Interviewer: Which surface of the target, a bacterial DUF4136 domain-containing protein, does this minibinder cover?

Designer: Mostly exposed strands, whose backbone it pairs with, and a charged patch beside them. Every structure and every change in binding here is computed, with no measurement to confirm it.

Interviewer: The target sequence is: MSFFAKTLKLTTFLSTIGLAACSSTNTFTTKLNSFQNWPSDATGKKYVFAQDSSKNLEYKTYADAIAKEMWKTGLVPATTRAQAQYIVDFKLNTELKEKLVQEYYDEPVIYPSFGFGFGDYGWGYSNSMFGGFNIGYAPRVATYPVQFNRYTLALEIKSKSGNPIYQATALADSNKASLMQVFPYLAASVFDNFPGDNGQVRHVEFDIDKSIEQQKPVKYDPNKK

The starting binder, our first template, is: SEKIAFVVENDDGSPTYHILSRIKDADGKPRSRLIIIPLDPDDDAFFNYTDDDGDVITAYLAQ

Modelled complex:
């Protein structure tokens, strides 16, 4: 929906670009990058988390979520730290960021065409420089900041001698989800297609309606509970 | 769903995520809404946008 003077060019290019777009509703997407030197004899070997989770309940919560996904590696939890052959370590980061988002509504209106700047107030890229009145379809336009968080989970598995055998970074940007809501997706992501190919950046998609707990505020529906 | 999302490359080469949806106004009448979210191809080429209805809509650059 562009201003008419630019519509011909933009429509042609938009239809080409738009057909290549990927979209999903009620999915959650993470970006994963991983590196591995996974030993062929790792299955059945024992692991321990780098930190003692008994001293930090928040760390324990995240460590437990990662542990639920560790079956994908073939490693098993050690009964004692001394029995572990591998150490699992992870770090979380949250960065507050901001984007300017534009929002358009379609509505039939009469809009004035006055002097400079009218091209920036309506749809498309009109450069009308002269006063007057136009009758047309002029959408409402709003530009506003959206604050969002970038959540990053960096995970490493290493031998007791310190040699890394797996390193993964999963991240997700979201404007409303909390770390607690996002973390199950990050934990699942760091082991996606394990052990994977080195250095390939890929998107991992999850259906929010499936078993990974989603924190959806539900509208009250008197026919459902 | 009543929502379609796609990525558009602007004239200056910058990518933007477009979400075209049908919403209801205060009177319950359907209206079209287009939301445009800038993407940074070097840093954040994807985004999980939660709209006012609570729907999460994902966007990333398709290759």
């Amino acid at each position: 929906m562009s201003f008419f003077a630019k519509t011909l060019k933009l429509t042609t290019f938009l239809s080409t670009i738009g057909l290549a777009a990927c979209s999903s509703t009620n999915t959650f997407t993470t970006k994963l990058n991983s590196f591995q030197n996974w030993p062929s004899d790792a299955t059945g070997k024992k692991y321990v988390f780098a930190q003692d989770s008994s001293k930090n309940l928040e760390y324990k919560t995240y460590a437990d979520a990662i542990a639920k996904e560790m079956w994908k590696t073939g490693l098993v939890p050690a009964t004692t730290r001394a029995q572990a052959q591998y150490i699992v370590d992870f770090k979380l980061n949250t960065e507050l960021k901001e984007k300017l988002v534009q929002e358009y509504y379609d509505e039939p209106v009469i809009y004035p065409s006055f002097g400079f700047g009218f091209g920036d107030y309506g749809w498309g890229y009109s450069n009308s420089m002269f006063g007057g009145f136009n009758i047309g379809y002029a959408p409402r336009v709003a530009t506003y900041p959206v604050q969002f968080n970038r959540y990053t989970l960096a995970l490493e598995i290493k031998s007791k001698s310190g040699n890394p055998i797996y390193q993964a970074t999963a991240l997700a940007d979201s404007n409303k989800a909390s770390l607690m809501q996002v973390f199950p997706y990050l934990a699942a992501s760091v082991f996606d297609n394990f052990p994977g190919d080195n250095g390939q950046v890929r998107h991992v998609e999850f259906d929010i309606d499936k078993s990974i707990e989603q924190q959806k505020p539900v509208k009250y529906d008197p026919n459902k509970k | 769903s009543e929502k379609i999302a796609f990525v558009v490359e602007n004239d200056d080469g910058s990518p933007t995520y477009h979400i075209l949806s049908r919403i209801k106004d205060a009177d319950g009448k359907p209206r079209s809404r287009l939301i445009i979210i800038p993407l940074d191809p070097d840093d954040d080429a994807f985004f999980n946008y939660t709209d006012d209805d609570g729907d999460v809509i994902t966007a990333y650059l398709a290759q």

The first trial is Asp43Gln/Tyr49Lys/Thr58Ser. Asp43 forms salt bridges with target Lys97 and Arg150, Tyr49 rests on target Asn175, and Thr58 hydrogen-bonds to target Ser24, Thr27 and Thr29. Would this be an upgrade for binding?

Designer: No, a large predicted downgrade, with no reliable pose. Losing the salt bridges or the aromatic ring may matter, but the effects can't be separated.

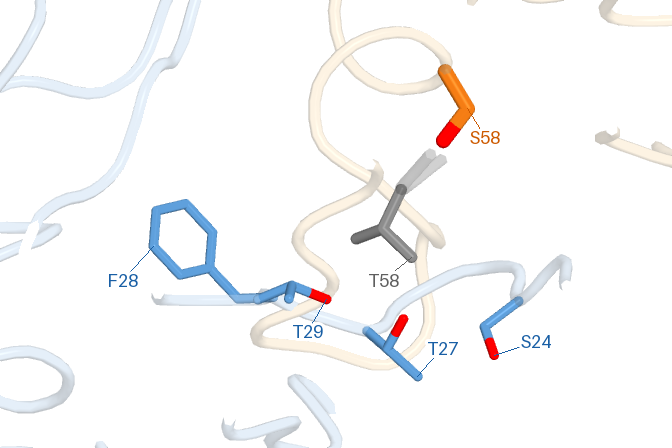
Thr58Ser near target Ser24, Thr27 and Thr29, with the old side chain gray, the new one orange and the target blue. These views use one predicted model apiece and draw its polar contacts as dashes; the text counts only contacts that most of the models share.

Interviewer: In Ala5Val/Ile23Val/Asp44Asn, Ala5 touches target Ser23, Ile23 touches target Tyr105, and Asp44 pairs with target Lys99 while sitting near the like-charged Asp173. Is binding better?

Designer: Not better; about unchanged in the prediction. Neither valine keeps a steady contact, while Asn44 hydrogen-bonds to target Lys31 and Asp173. Relief from repulsion may offset the losses.

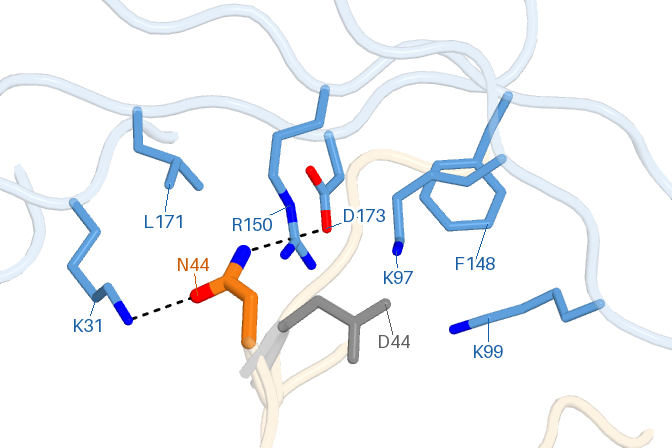
Asp44Asn among target Lys31, Lys99 and Asp173.

Interviewer: Suppose Phe6Trp/Val56Asn/Tyr60His were introduced. Phe6 grazes target Ala21, Val56 contacts target Asn26 and Ile208, and Tyr60 lies against target Cys22 and His203. What would happen to binding?

Designer: Probably little change, by the modelling. Trp6 finds target Ile17, Asn56 keeps valine's contacts, and His60 trades packing for a hydrogen bond to target Ser24. These exchanges seem to balance.

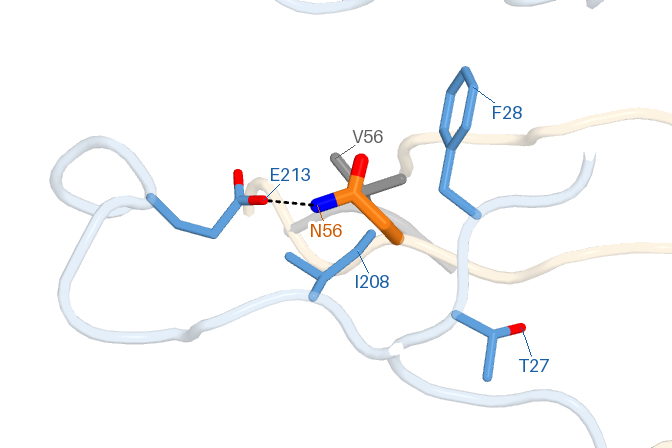
Val56Asn near target Thr27, Phe28 and Ile208.

Interviewer: Take Ala5Tyr/Asn48Tyr/Tyr49Gln. Ala5 and Tyr49 touch target Ser23 and Asn175, while Asn48 packs on target Phe28 and hydrogen-bonds to the backbone of target Thr29 and Asp173. Can this variant out-bind the template?

Designer: No, it is predicted to fall far short, and no dependable pose emerges. A bulky tyrosine probably can't reproduce Asn48's amide bridge between two target strands, though the other substitutions may contribute.

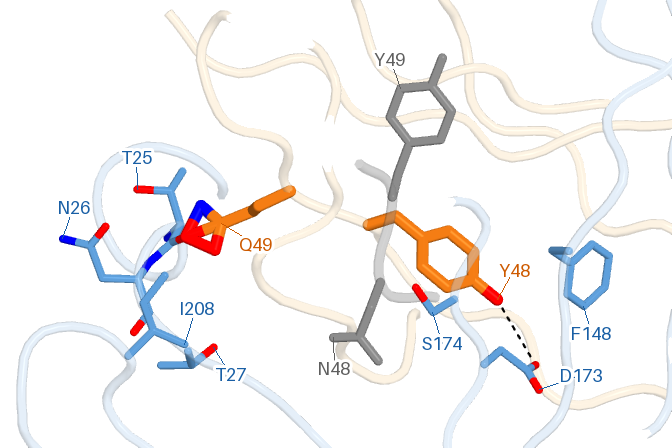
Asn48Tyr/Tyr49Gln near target Phe148, Asp173 and Ser174.

Interviewer: Phe47 lies against target Lys99, Phe148, Asp173 and Asn175, and Val56 still meets target Asn26 and Ile208. Claim: Phe47Thr/Val56Leu is a better binder than the template. Agree or disagree?

Designer: Agree, it is predicted to bind better and becomes the template. Thr47 only brushes target Asp173, while Leu56 packs on target Thr27, Phe28 and Ile208. The pose shifts, bringing binder Ile37 and Tyr49 onto target Phe148. Removing the ring may make room for them, though leucine could also be responsible.

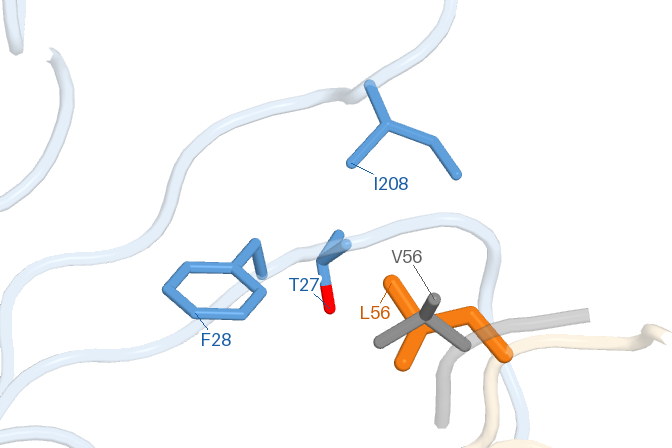
Val56Leu beside target Thr27, Phe28 and Ile208.

Interviewer: Leu34 pairs backbones with target Tyr104 and packs against it, Ile37 touches target Val101 and Phe148, and Asp51 has no steady partner. How does Leu34Ser/Ile37Val/Asp51Pro look for binding?

Designer: Poor; predicted binding deteriorates sharply, leaving no trustworthy pose. Two hydrophobic side chains shrink, and proline removes a backbone hydrogen-bond donor in a strand. Any of these could be the cause.

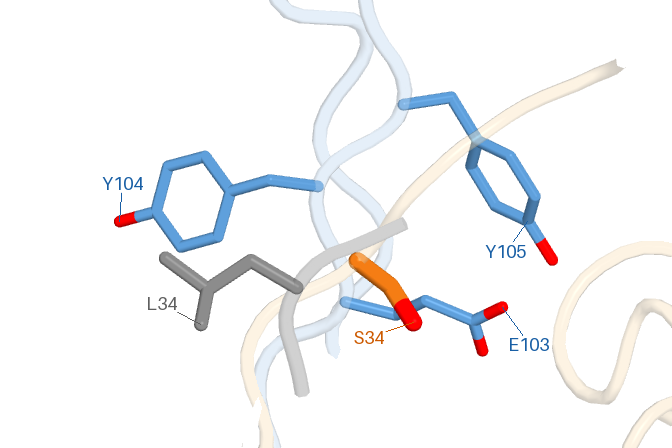
Leu34Ser near target Glu103, Tyr104 and Tyr105.

Interviewer: Ser32 pairs backbones with target Asp106. Suppose someone swapped in Ser32Phe alone. Would that be an upgrade?

Designer: No, more of a wash in the prediction. The pairing survives and the ring reaches target Phe3, but binder Ile37 loses target Phe148. This position seems to work mainly through its backbone.

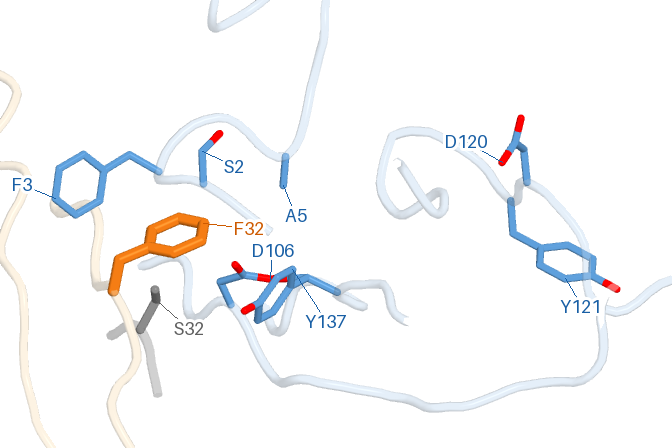
Ser32Phe near target Phe3 and Asp106.

Interviewer: Arg33 forms a salt bridge with target Glu103 and packs on target Tyr105. Asp44 now pairs with target Lys31, and Ala45 grazes target Arg150 and Asp173. Is binding better after Arg33Phe/Asp44Trp/Ala45Glu?

Designer: No, it's predicted to be much worse, without a credible pose. Both salt bridges are given up, and an acid is added near target Asp173, which could repel it.

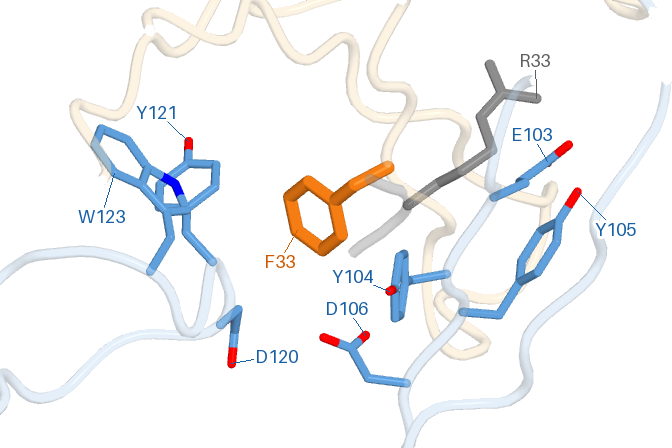
Arg33Phe near target Glu103 and Tyr105.

Interviewer: Suppose Pro30Tyr/Asn48Tyr/Ile57Gln were introduced. Pro30 has no steady contact, Asn48 still bridges target Thr29 and Asp173, and Ile57 skims target Ser24 and Thr25. What would happen?

Designer: Binding would probably weaken greatly, since the prediction finds no secure pose. Asn48 is the only one of the three with substantial contacts, so its loss is the likeliest explanation.

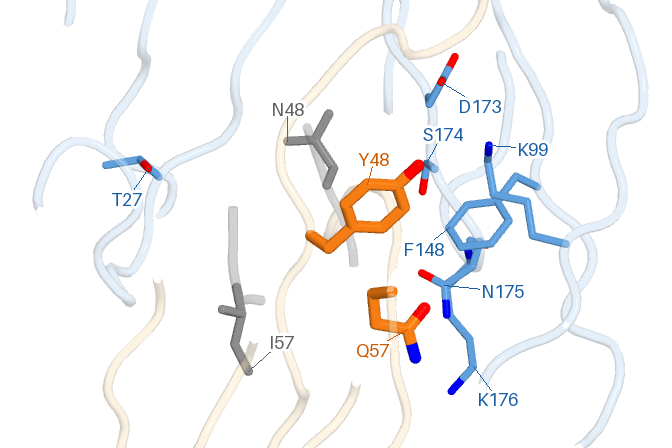
Asn48Tyr/Ile57Gln near target Thr27, Asp173 and Ser174.

Interviewer: In the template, Phe46 only grazes target Asp173, Leu56 packs on target Thr27, Phe28 and Ile208, and Thr58 contacts target Thr27 and Thr29. Can Phe46Asn/Leu56Val/Thr58Ser out-bind it?

Designer: Yes, it can, as computed, and it is the new template. Asn46 hydrogen-bonds to target Thr29, Thr30, Asp173 and His203, so a small amide seems to suit this polar spot. Val56 and Ser58 restore backbone pairing with target Asn26 and Ser24. Credit can't be divided, but leucine is evidently dispensable, and serine at 58 is tolerated here.

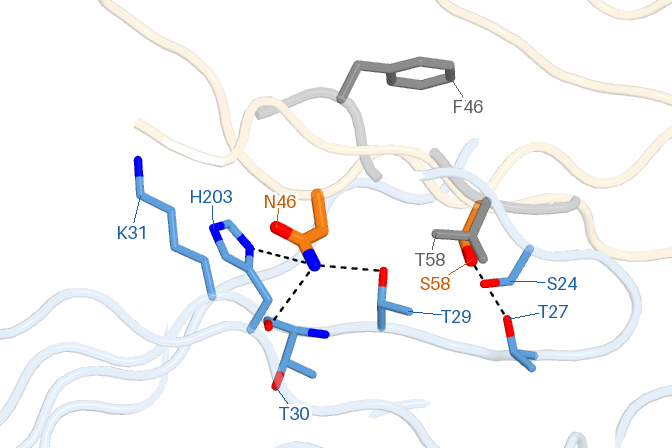
Phe46Asn/Thr58Ser among target Ser24, Thr29, Thr30 and His203.

Interviewer: Phe6 now brushes target Ser23, Ile35 skims target Val101 through Glu103, and Gln63 has no steady partner. Claim: Phe6Asp/Ile35Thr/Gln63Asn binds better than the template. Agree or disagree?

Designer: Agree, predicted binding is better, and all three carry forward. Asp6 touches target Phe13, Thr35 hydrogen-bonds to target Glu103, and Asn63 stays free. As the pose shifts, binder Tyr60 gains a hydrogen bond to target Glu205, while binder Arg33 loses its salt bridge. The new hydrogen bonds may help, but no clear cause stands out.

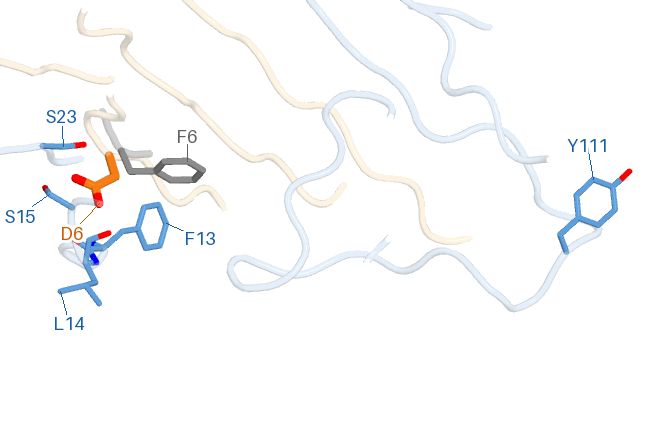
Phe6Asp near target Phe13 and Ser23.

Interviewer: Tyr17 hydrogen-bonds to target Ser23, Thr35 does so to target Glu103, and Asp43 has its salt bridges with target Lys97 and Arg150. How does Tyr17Leu/Thr35Ile/Asp43Trp look?

Designer: Promising: computed binding improves, making this the template. Leu17 has no steady contact, and Ile35 merely packs on target Glu103, so the threonine's bond is not essential. Trp43 lies against target Arg150, a favorable kind of partner for an aromatic ring. Meanwhile binder Asp40 picks up salt bridges to target Lys97 and Lys99, perhaps making up for the lost acid.

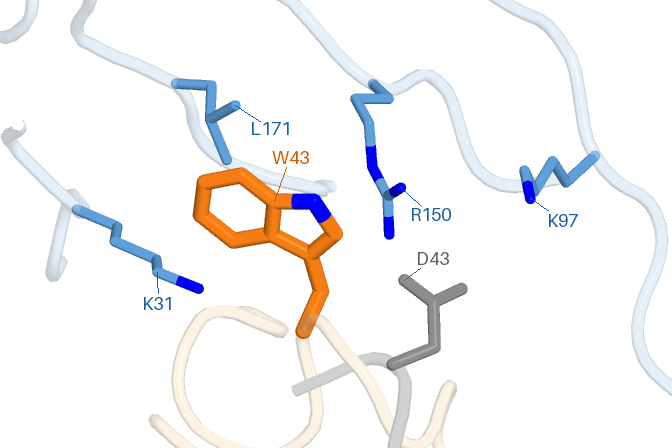
Asp43Trp near target Lys97 and Arg150.

Interviewer: Suppose someone swapped in Arg33Lys/Asn48Tyr/Leu61Phe. Arg33 packs on target Glu103 and Tyr105, Asn48 keeps its bridge, and Leu61 rests on target Thr27, Thr29 and Glu205. An upgrade?

Designer: No, a steep predicted downgrade, with no convincing pose. Every variant carrying Asn48Tyr has fared this way. That implicates it strongly, although it never appears alone.

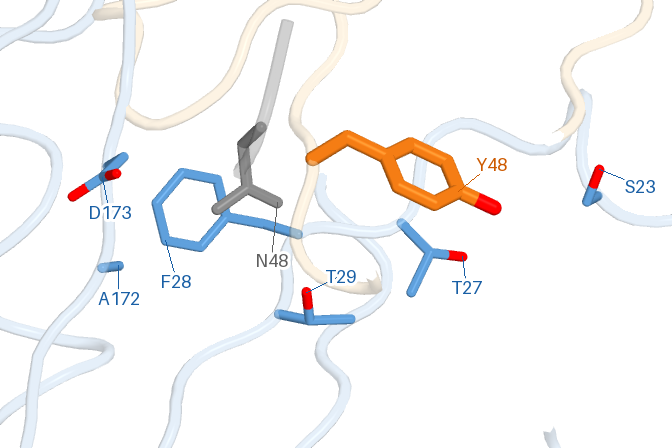
Asn48Tyr near target Phe28, Thr29 and Asp173.

Interviewer: Thr50 makes a backbone hydrogen bond to target Asn175 and packs on target Lys176. Is binding better after Thr50Val?

Designer: Better, yes, in the prediction, and it joins the template. Valine keeps both contacts, so they don't explain the gain. The pose shifts, with binder Ala5 and Val7 engaging target Ser23 and Ala21 while some polar contacts elsewhere go. Valine keeps threonine's branched shape, and the hydroxyl appears unnecessary.

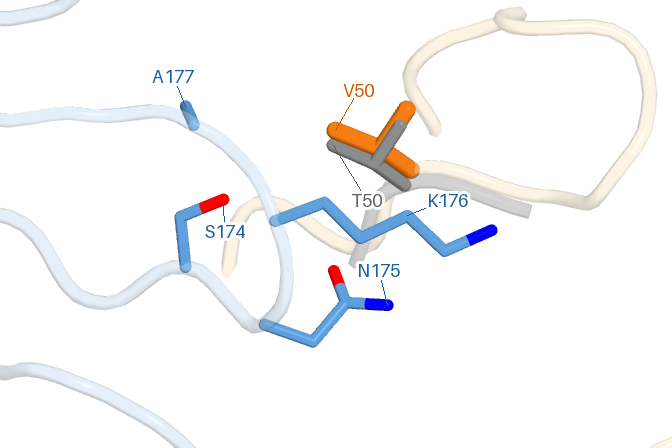
Thr50Val beside target Asn175 and Lys176.

Interviewer: Tyr49 packs on target Phe148 and Asn175. Suppose Tyr49Ile were introduced. What would happen to binding?

Designer: It would probably weaken, the modelling says. Isoleucine keeps target Phe148 but loses Asn175. A broad ring seems needed to span both, which also fits the poor predictions for variants with lysine or glutamine here.

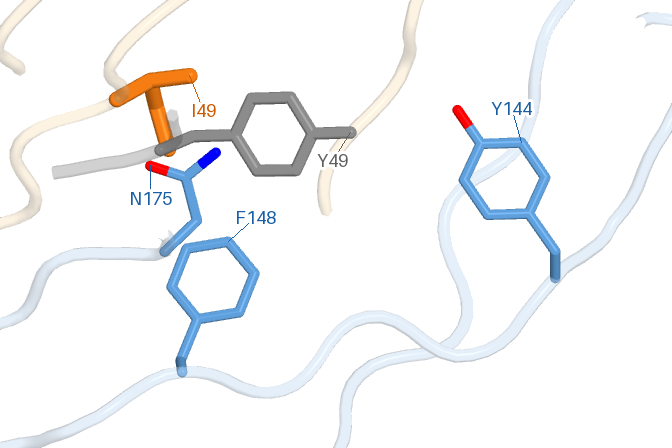
Tyr49Ile near target Phe148 and Asn175.

Interviewer: Which design comes out best overall?

Designer: The template completed by Thr50Val. It carries Phe6Asp/Tyr17Leu/Asp43Trp/Phe46Asn/Phe47Thr/Thr50Val/Thr58Ser/Gln63Asn and is predicted to bind far better than the start, with a confidently modelled interface.

Its sequence is: SEKIADVVENDDGSPTLHILSRIKDADGKPRSRLIIIPLDPDWDANTNYVDDDGDVISAYLAN

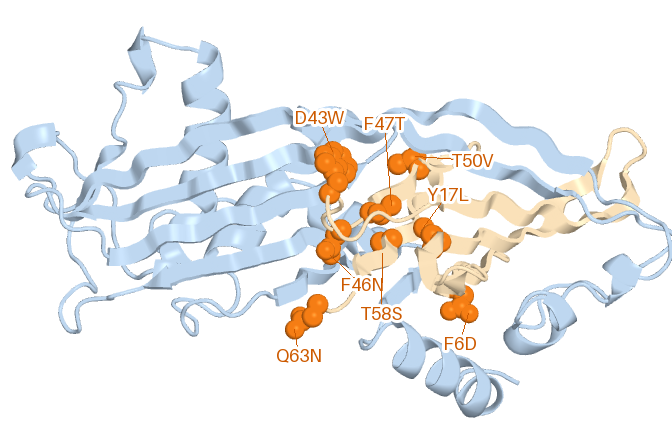
The final complex, with the target pale blue, the binder pale orange and side chains that differ from the start as orange spheres.

Interviewer: What does this target want from a binder?

Designer: The predictions favor backbone pairing along its exposed strands: binder positions 32, 34 and 36 with target Asp106, Tyr104 and Gln102, and binder 56, 58 and 60 with target Asn26, Ser24 and Cys22. Hydrophobic side chains at binder 34, 36 and 37 cover target Tyr104, Val101 and Phe148.

In the center, they favor asparagines at binder 46 and 48 to link the target strands around Thr29 and Asp173, with a small residue at 47, tyrosine at 49 and valine at 50. Target Lys97, Lys99 and Arg150 suit binder acids at 40 and 44 beside tryptophan at 43, though most of these preferences come from combined substitutions.

They argue against tyrosine at binder 48 and against removing the ring at 49. More tentatively, avoid shrinking the hydrophobic side chains at 34 and 37, putting proline in a strand, or adding negative charge near target Asp173.